A site that mixes oily side chains with polar groups poses a double problem: a binder must cover the first without stranding the second away from water. Here the site lies on the STAS/SEC14 domain-containing protein of Planctobacterium marinum, and the binder is a 72-residue miniprotein.

Target sequence: MAGFKQHGKFEAQLVGRIIVFKGTGPWNLESMNAAADEFIALTTPLYNKPWGMVGDFYGQPVHVPEAAEKLVDIVKQEKLLGRVATGLVTVHCDVPAMAKQHLKTIYGQAGEPHQFFNSTDEAIAWVNEQISAASS

Starting binder: DRRIRREIRRLIRQIEEYFGPRPPPDDDRDGSSSDDHAVLLEEIERSYEKQSAKSLRAFARQLRFFLRALQQ

This is the structural model for those sequences.
């Protein structure tokens, strides 16, 4: 059965050691589970050395509670596998400050160093700095 | 329509209450935290003003999910 109903969609690409995610919320467990295999395929080659994420968010990136809990758990596990930081772009969201607060809550609970930027280029630069710091 | 607008107002009030009263801002110290709460509420109100009758239920659902995530 095909995956997405009407909740969330995404695309992702690897830029150096950074997974650049672009996604349109909202998301639930179903949309996260549908994306999981693709994310694992992208992240597995990065394990054992520092790597990071950039999220470029659109729409209404608010997770239902069980999806938010799953994301926290996933990030905690990925930190054991070398994930060091996440750069976040929320300026394109329907209510940017709400997306920012929601994502701050999630990444704060996961213990993931994160910052917010106006563009993916700025976010990538910052995450590369975090990767470099962790590599020294 | 009238019922969902009452629910949205209740949700906005609950979000405002979750962050609680704030002391008057001290401009030489903060920058980011006071901006986050004021900007959040202003953006929520502005977005609510832009909703059509067709989008009110989706907006209410967003506010509910956001509030639940805050309260955990």
């Amino acid at each position: 059965m095909a995956g997405f109903k009407q909740h969330g969609k995404f695309e992702a690409q690897l830029v150096g050691r950074i997974i650049v995610f672009k996604g349109t919320g909202p998301w639930n467990l179903e949309s996260m589970n549908a994306a999981a295999d693709e994310f694992i395929a992208l992240t597995t080659p990065l394990y054992n050395k520092p790597w990071g994420m950039v999220g470029d968010f659109y729409g209404q990136p608010v997770h239902v509670p069980e999806a938010a809990e799953k994301l926290v758990d996933i990030v905690k596990q990925e930190k054991l596998l070398g994930r060091v930081a996440t750069g976040l772009v929320t300026v394109h969201c329907d209510v940017p400050a709400m997306a920012k607060q929601h994502l701050k809550t999630i990444y704060g609970q996961a213990g993931e160093p994160h910052q917010f930027f106006n563009s993916t280029d700025e976010a990538i630069a910052w995450v590369n700095e975090q990767i470099s710091a962790a590599s020294s | 329509d009238r019922r969902i607008r009452r629910e949205i107002r209740r949700l906005i009030r609950q979000i405002e209450e979750y962050f609680g009263p704030r002391p008057p801002p001290d401009d030489d110290r903060d920058g980011s935290s006071s901006d986050d709460h004021a900007v959040l509420l202003e953006e929520i109100e502005r977005s609510y003003e832009k909703q059509s009758a067709k989008s009110l239920r989706a907006f209410a659902r967003q506010l509910r999910f956001f509030l639940r995530a805050l309260q955990q």

All structures and binding outcomes here are computed, not measured. Each candidate is built from the template, the best design so far, and compared with it. Mutations are always in the binder, and the residues they touch are the target's.

Problem: Ser47→Glu alters helix 3 of the starting design, which has no reliable docking position. Is this a predicted upgrade or downgrade?

Solution: An upgrade, and it becomes the template. Glu47 lies against Asp94 and Val95. Its longer side chain may supply contact that outweighs repulsion from Asp94.

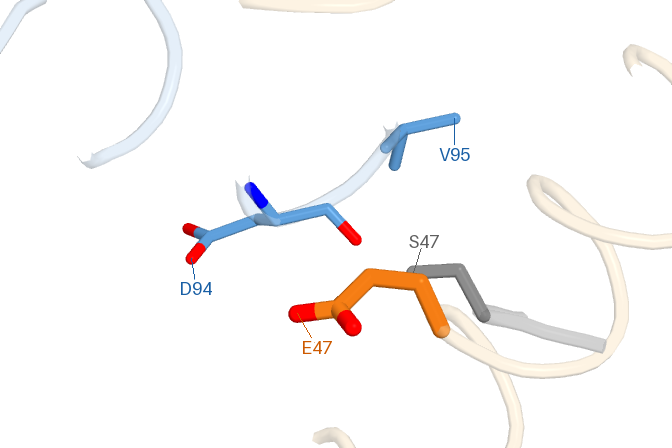
Ser47→Glu beside Asp94 and Val95, with the old side chain gray, the new one orange and target residues blue. Dashes in these pictures mark polar contacts in a single prediction; the discussion ignores those that don't recur across predictions.

Problem: Phe66 in helix 4 rests against Met98, Gln101 and His102. Suppose Phe66→Ala is introduced. What happens to predicted binding?

Solution: It weakens sharply, and the docking becomes uncertain. A methyl group probably cannot fill the space the ring occupies.

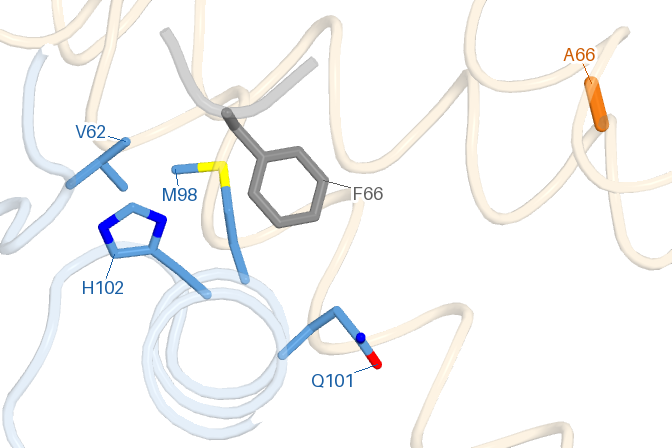
Phe66→Ala on the template's pose, with Val62, Met98, Gln101 and His102.

Problem: Asp36 in helix 3 grazes Lys100. Is Asp36→Ser expected to keep, gain or lose binding?

Solution: It likely keeps it, and the template stays. Serine makes no lasting contact, suggesting that the brush with lysine contributes little.

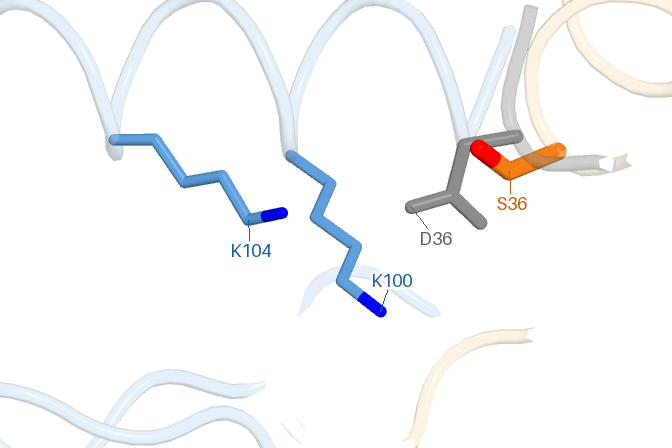
Asp36→Ser near Lys100 and Lys104.

Problem: Leu40 in helix 3 sits against Ala97 and Met98. Does Leu40→Val improve predicted recognition?

Solution: No, it worsens. Valine touches the same residues, and the binder's Val39 and Ile44 gain contact with Ala97 and Met98, respectively. However, its Phe19 loses Gln101 and its Gln62 loses Pro26. The shorter side chain may shift how the binder sits.

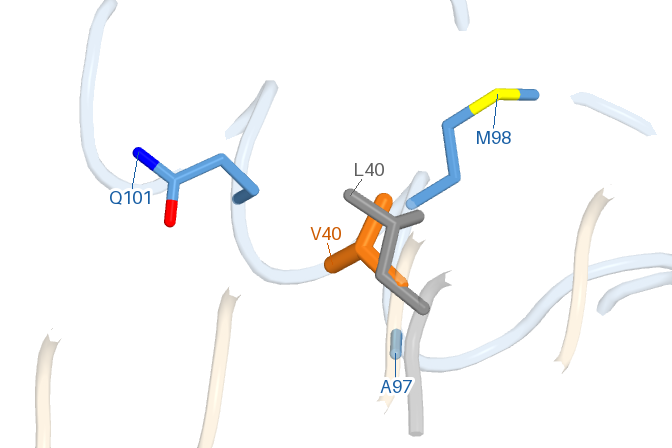
Leu40→Val with Ala97, Met98 and Gln101.

Problem: Phe19 in helix 1 touches Gln101, and Phe65 in helix 4 touches Val64. Is Phe19→Gln with Phe65→His a predicted upgrade or downgrade?

Solution: A large downgrade, with no dependable docking. Both mutations trade a hydrophobic ring for something polar, but their effects cannot be separated.

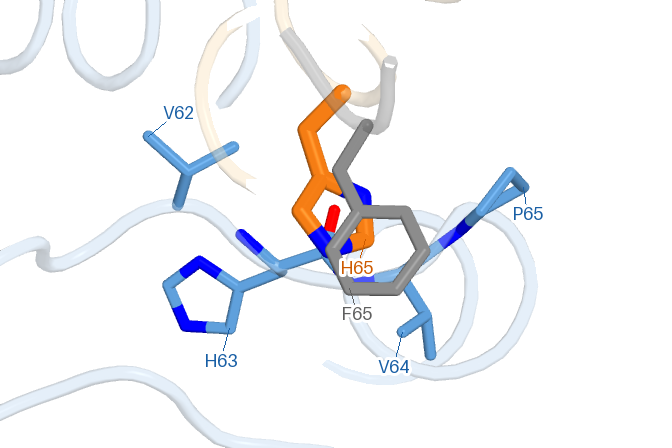
Phe65→His on the template's pose, with Val62, His63, Val64 and Pro65.

Problem: Ala69 in helix 4 only skims His102 and Thr105. How would Ala69→Val affect predicted binding?

Solution: It improves greatly, making this the template. Valine nestles against Pro65, Ala68 and His102, its extra methyl groups probably filling a hollow that alanine leaves open.

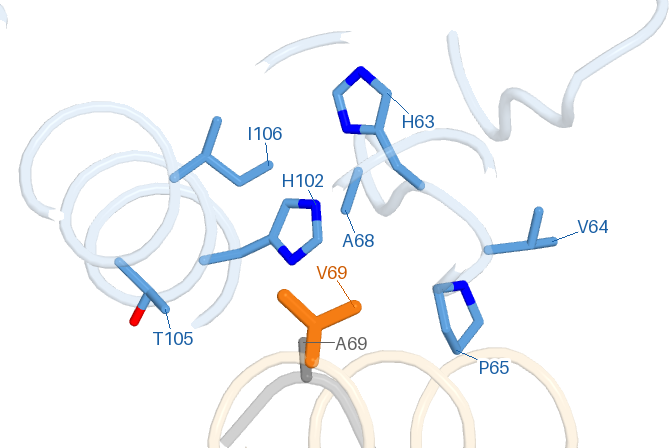
Ala69→Val among Pro65, Ala68, His102 and Thr105.

Problem: Glu43 in helix 3 touches Pro96 and Ala97 and hydrogen-bonds to the Ala97 backbone, while Phe65 now meets Val64 and Pro65. Should we expect Glu43→Trp with Phe65→Ile to keep, gain or lose binding?

Solution: Expect a heavy loss, and no clear docking. Tryptophan is bulky and cannot accept a hydrogen bond as a carboxylate does, though isoleucine may share the blame.

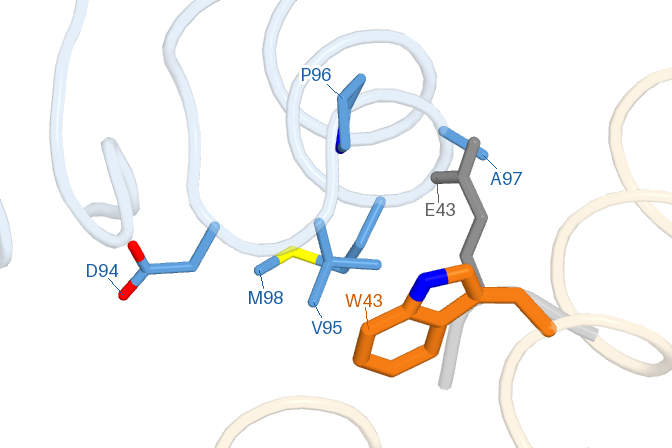
Glu43→Trp near Val95, Pro96, Ala97 and Met98.

Problem: His37 in helix 3 has no persistent target contact. Does His37→Phe confer better predicted recognition?

Solution: No, it is much worse. Phe37 also stays off the target. The binder's Phe65 gains Val62, but its Phe19 and Leu70 lose Gln101, and its Val69 loses Pro65. The effect seems indirect, perhaps through the binder's fold.

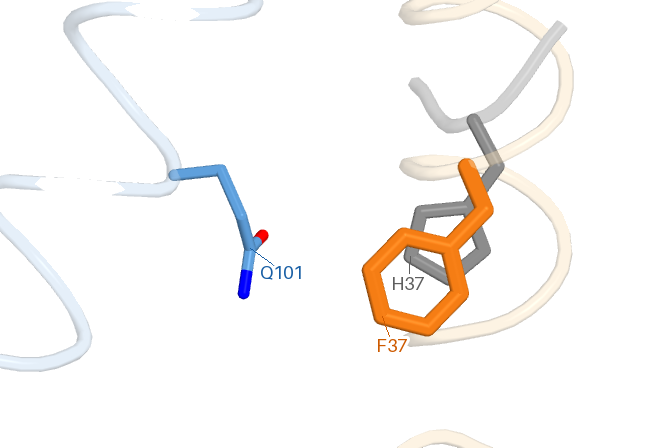
His37→Phe with Gln101.

Problem: Arg46 in helix 3 also lacks a regular target partner. Is Arg46→Glu a predicted upgrade or downgrade?

Solution: Neither; it is a sideways move and is not kept. Glutamate stays clear of the target too, which probably explains why reversing the charge matters so little.

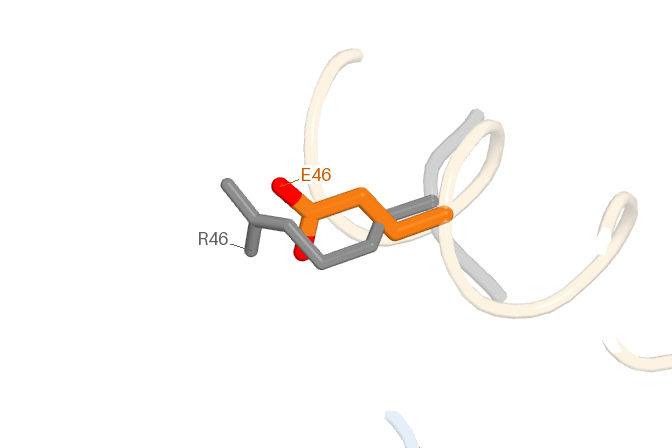
Arg46→Glu, with no target residue close enough to draw.

Problem: In helix 4, Arg68 leans on Pro65 and Leu70 on Gln101. What would Arg68→Met with Leu70→Lys do to predicted binding?

Solution: It weakens. Methionine retains Pro65, while lysine leaves Gln101 to touch and hydrogen-bond with Thr105. A new hydrogen bond need not be a net gain, since polar groups give up water to form it, but either mutation could be responsible.

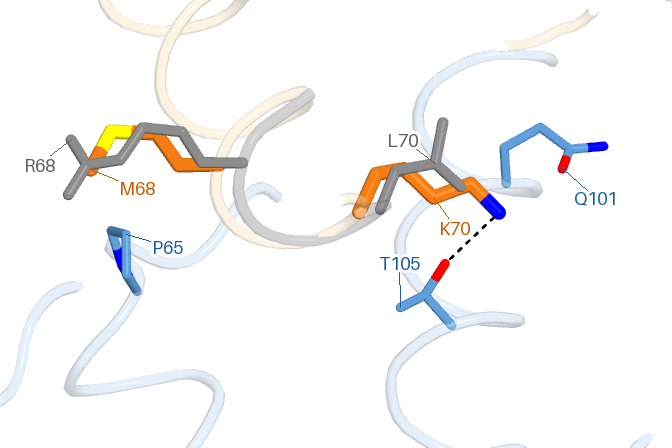
Arg68→Met and Leu70→Lys with Pro65, Gln101 and Thr105.

Problem: Glu43 holds Pro96 and Ala97, and Arg68 meets Pro65. Is Glu43→Asp with Arg68→Ile expected to keep, gain or lose binding?

Solution: It likely loses binding. Isoleucine still touches Pro65, and aspartate preserves the Ala97 backbone bond but no longer reaches Pro96. The shorter acid may be the cost, although losing arginine could matter too.

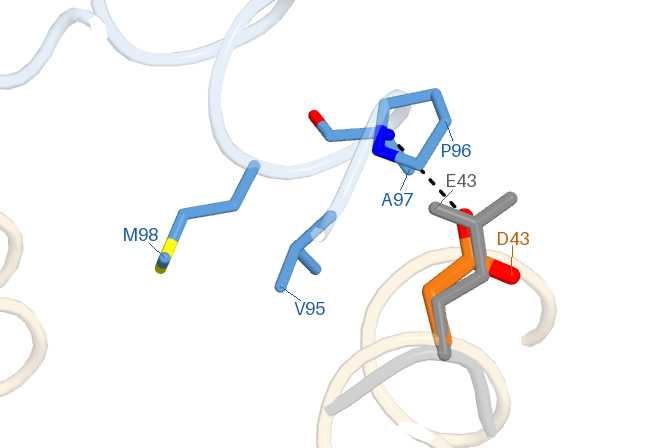
Glu43→Asp beside Val95, Pro96, Ala97 and Met98.

Problem: Leu63 in helix 4 makes only glancing contact with Met98. Does Leu63→Ala improve predicted recognition?

Solution: No, it worsens drastically, and the binder finds no settled position. So light a contact hardly explains this; leucine may instead brace the binder's own helices.

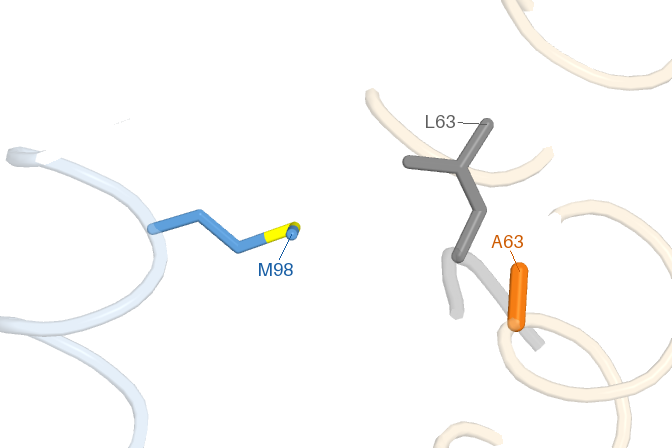
Leu63→Ala on the template's pose, with Met98.

Problem: Phe65 lies against Val64 and Pro65, and Leu70 against Gln101. Is Phe65→Ser with Leu70→Ser a predicted upgrade or downgrade?

Solution: An upgrade, and both serines enter the template. Ser65 lightly brushes the stretch from Val62 to Pro65, and Ser70 grazes Thr105. Less bulk may let helix 4 settle more comfortably, though neither mutation can be credited alone.

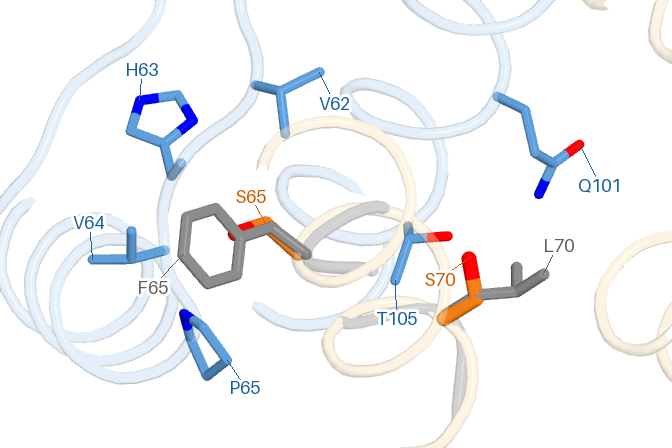
Phe65→Ser and Leu70→Ser with Val62, His63, Val64, Pro65, Gln101 and Thr105.

Problem: Pro25 in helix 2 has no lasting target contact, while Glu43 still engages Pro96 and the Ala97 backbone. Suppose Pro25→Thr and Glu43→Gln are introduced. What happens to predicted binding?

Solution: It falls steeply, and the docking is unreliable. Removing proline could loosen the binder, and neutralizing glutamate could weaken its hydrogen bond; this pair cannot distinguish the two.

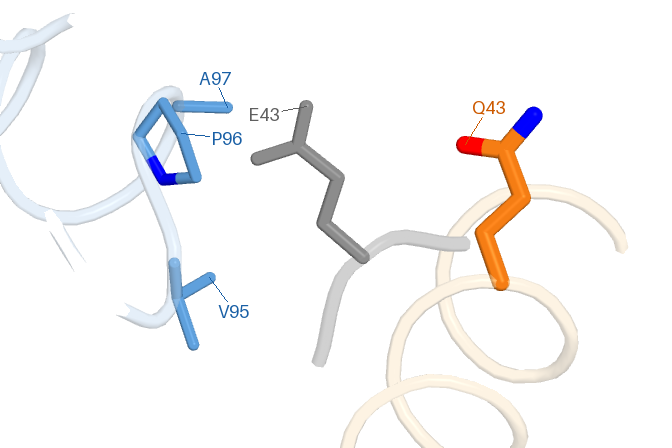
Glu43→Gln on the template's pose, with Val95, Pro96 and Ala97.

Problem: Ser52, in a loop, stays off the target, and Arg68 now just skims Pro65. Is Ser52→Thr with Arg68→Ala expected to keep, gain or lose binding?

Solution: It likely loses a great deal, and no trustworthy docking emerges. The contacts do not explain why. Every candidate replacing Arg68 has done worse, but always alongside another mutation.

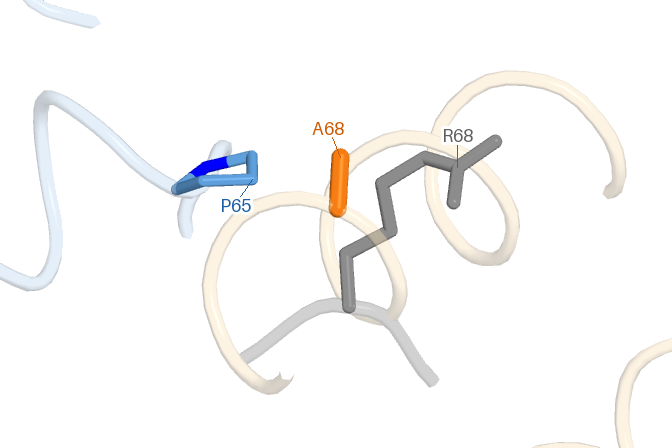
Arg68→Ala on the template's pose, with Pro65.

Problem: His37 remains without a target partner in the serine-bearing template. Does His37→Phe improve predicted recognition here?

Solution: No, it is again much worse, now without a defined docking position. The repeat supports an indirect role for this histidine.

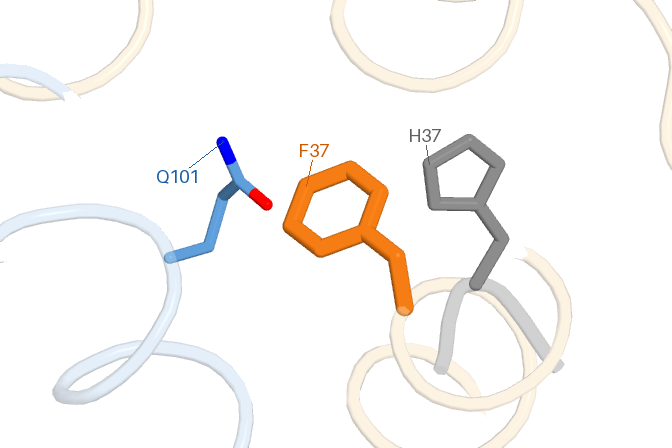
His37→Phe on the template's pose, with Gln101.

Problem: Glu43 touches Pro96 and bonds to the Ala97 backbone. Is Glu43→Gln alone a predicted upgrade or downgrade?

Solution: A large downgrade, leaving the docking unresolved, so this mutation is harmful even without Pro25→Thr. Glutamine is nearly the same size as glutamate, which points to charge: a carboxylate is the stronger acceptor for a backbone NH.

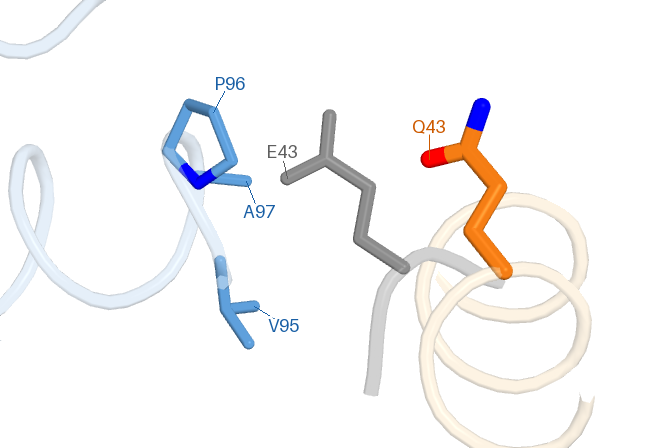
Glu43→Gln on the template's pose, near Val95, Pro96 and Ala97.

Problem: Gln62 in helix 4 rests on Gln60, while His37 has no steady partner. What would His37→Phe with Gln62→Ala do to predicted binding?

Solution: It weakens severely, with no reliable placement. His37→Phe does that by itself, so we learn little about Gln62.

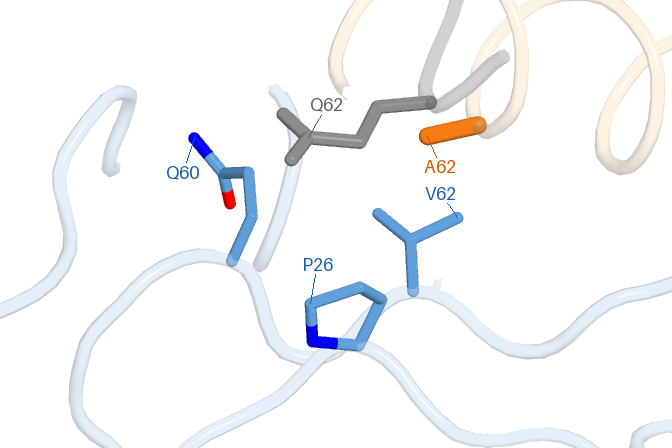
Gln62→Ala on the template's pose, with Pro26, Gln60 and Val62.

Problem: Leu40 still contacts Ala97 and Met98. In the current template, is Leu40→Val expected to keep, gain or lose binding?

Solution: It likely loses heavily, more than before, and the docking becomes doubtful. Both results suggest that leucine's reach matters, and valine's lower helix propensity may add to the cost.

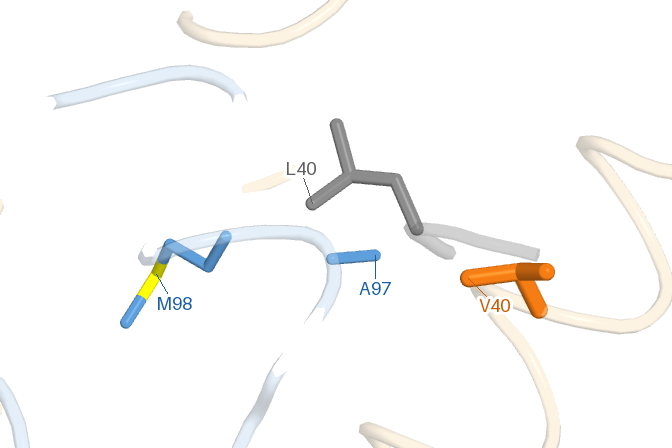
Leu40→Val on the template's pose, with Ala97 and Met98.

The best design carries Ser47→Glu, Phe65→Ser, Ala69→Val and Leu70→Ser. Its predicted binding is far better than the starting design's, and its interface is modelled with confidence.

Final binder: DRRIRREIRRLIRQIEEYFGPRPPPDDDRDGSSSDDHAVLLEEIEREYEKQSAKSLRAFARQLRSFLRVSQQ

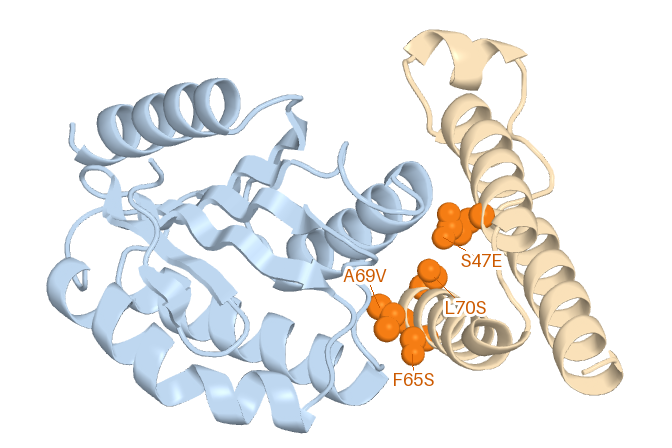
The final complex, with the target pale blue, the binder pale orange and side chains that differ from the start as orange spheres.

The predictions favor a binder that covers the target's Ala97 and Met98 with hydrophobic side chains from Leu40 and Ile44, and sets the ring of Phe66 against Met98, Gln101 and His102. They favor valine over alanine at binder position 69, facing Pro65, Ala68 and His102. The key polar anchor is Glu43, whose carboxylate bonds to the Ala97 backbone, while Glu47 beats serine beside Val95 despite the nearby Asp94. The binder's Phe19 and Gln62 complete the interface at Gln101 and Gln60, though neither is tested alone.

Elsewhere on the binder, small serines are favored as a pair at positions 65 and 70, and positions 36 and 46 tolerate the changes tried. The predictions argue against shortening Leu40 or Phe66 and against neutralizing Glu43. They also warn against alanine at 63 and phenylalanine at 37, positions that matter despite having little or no contact with the target.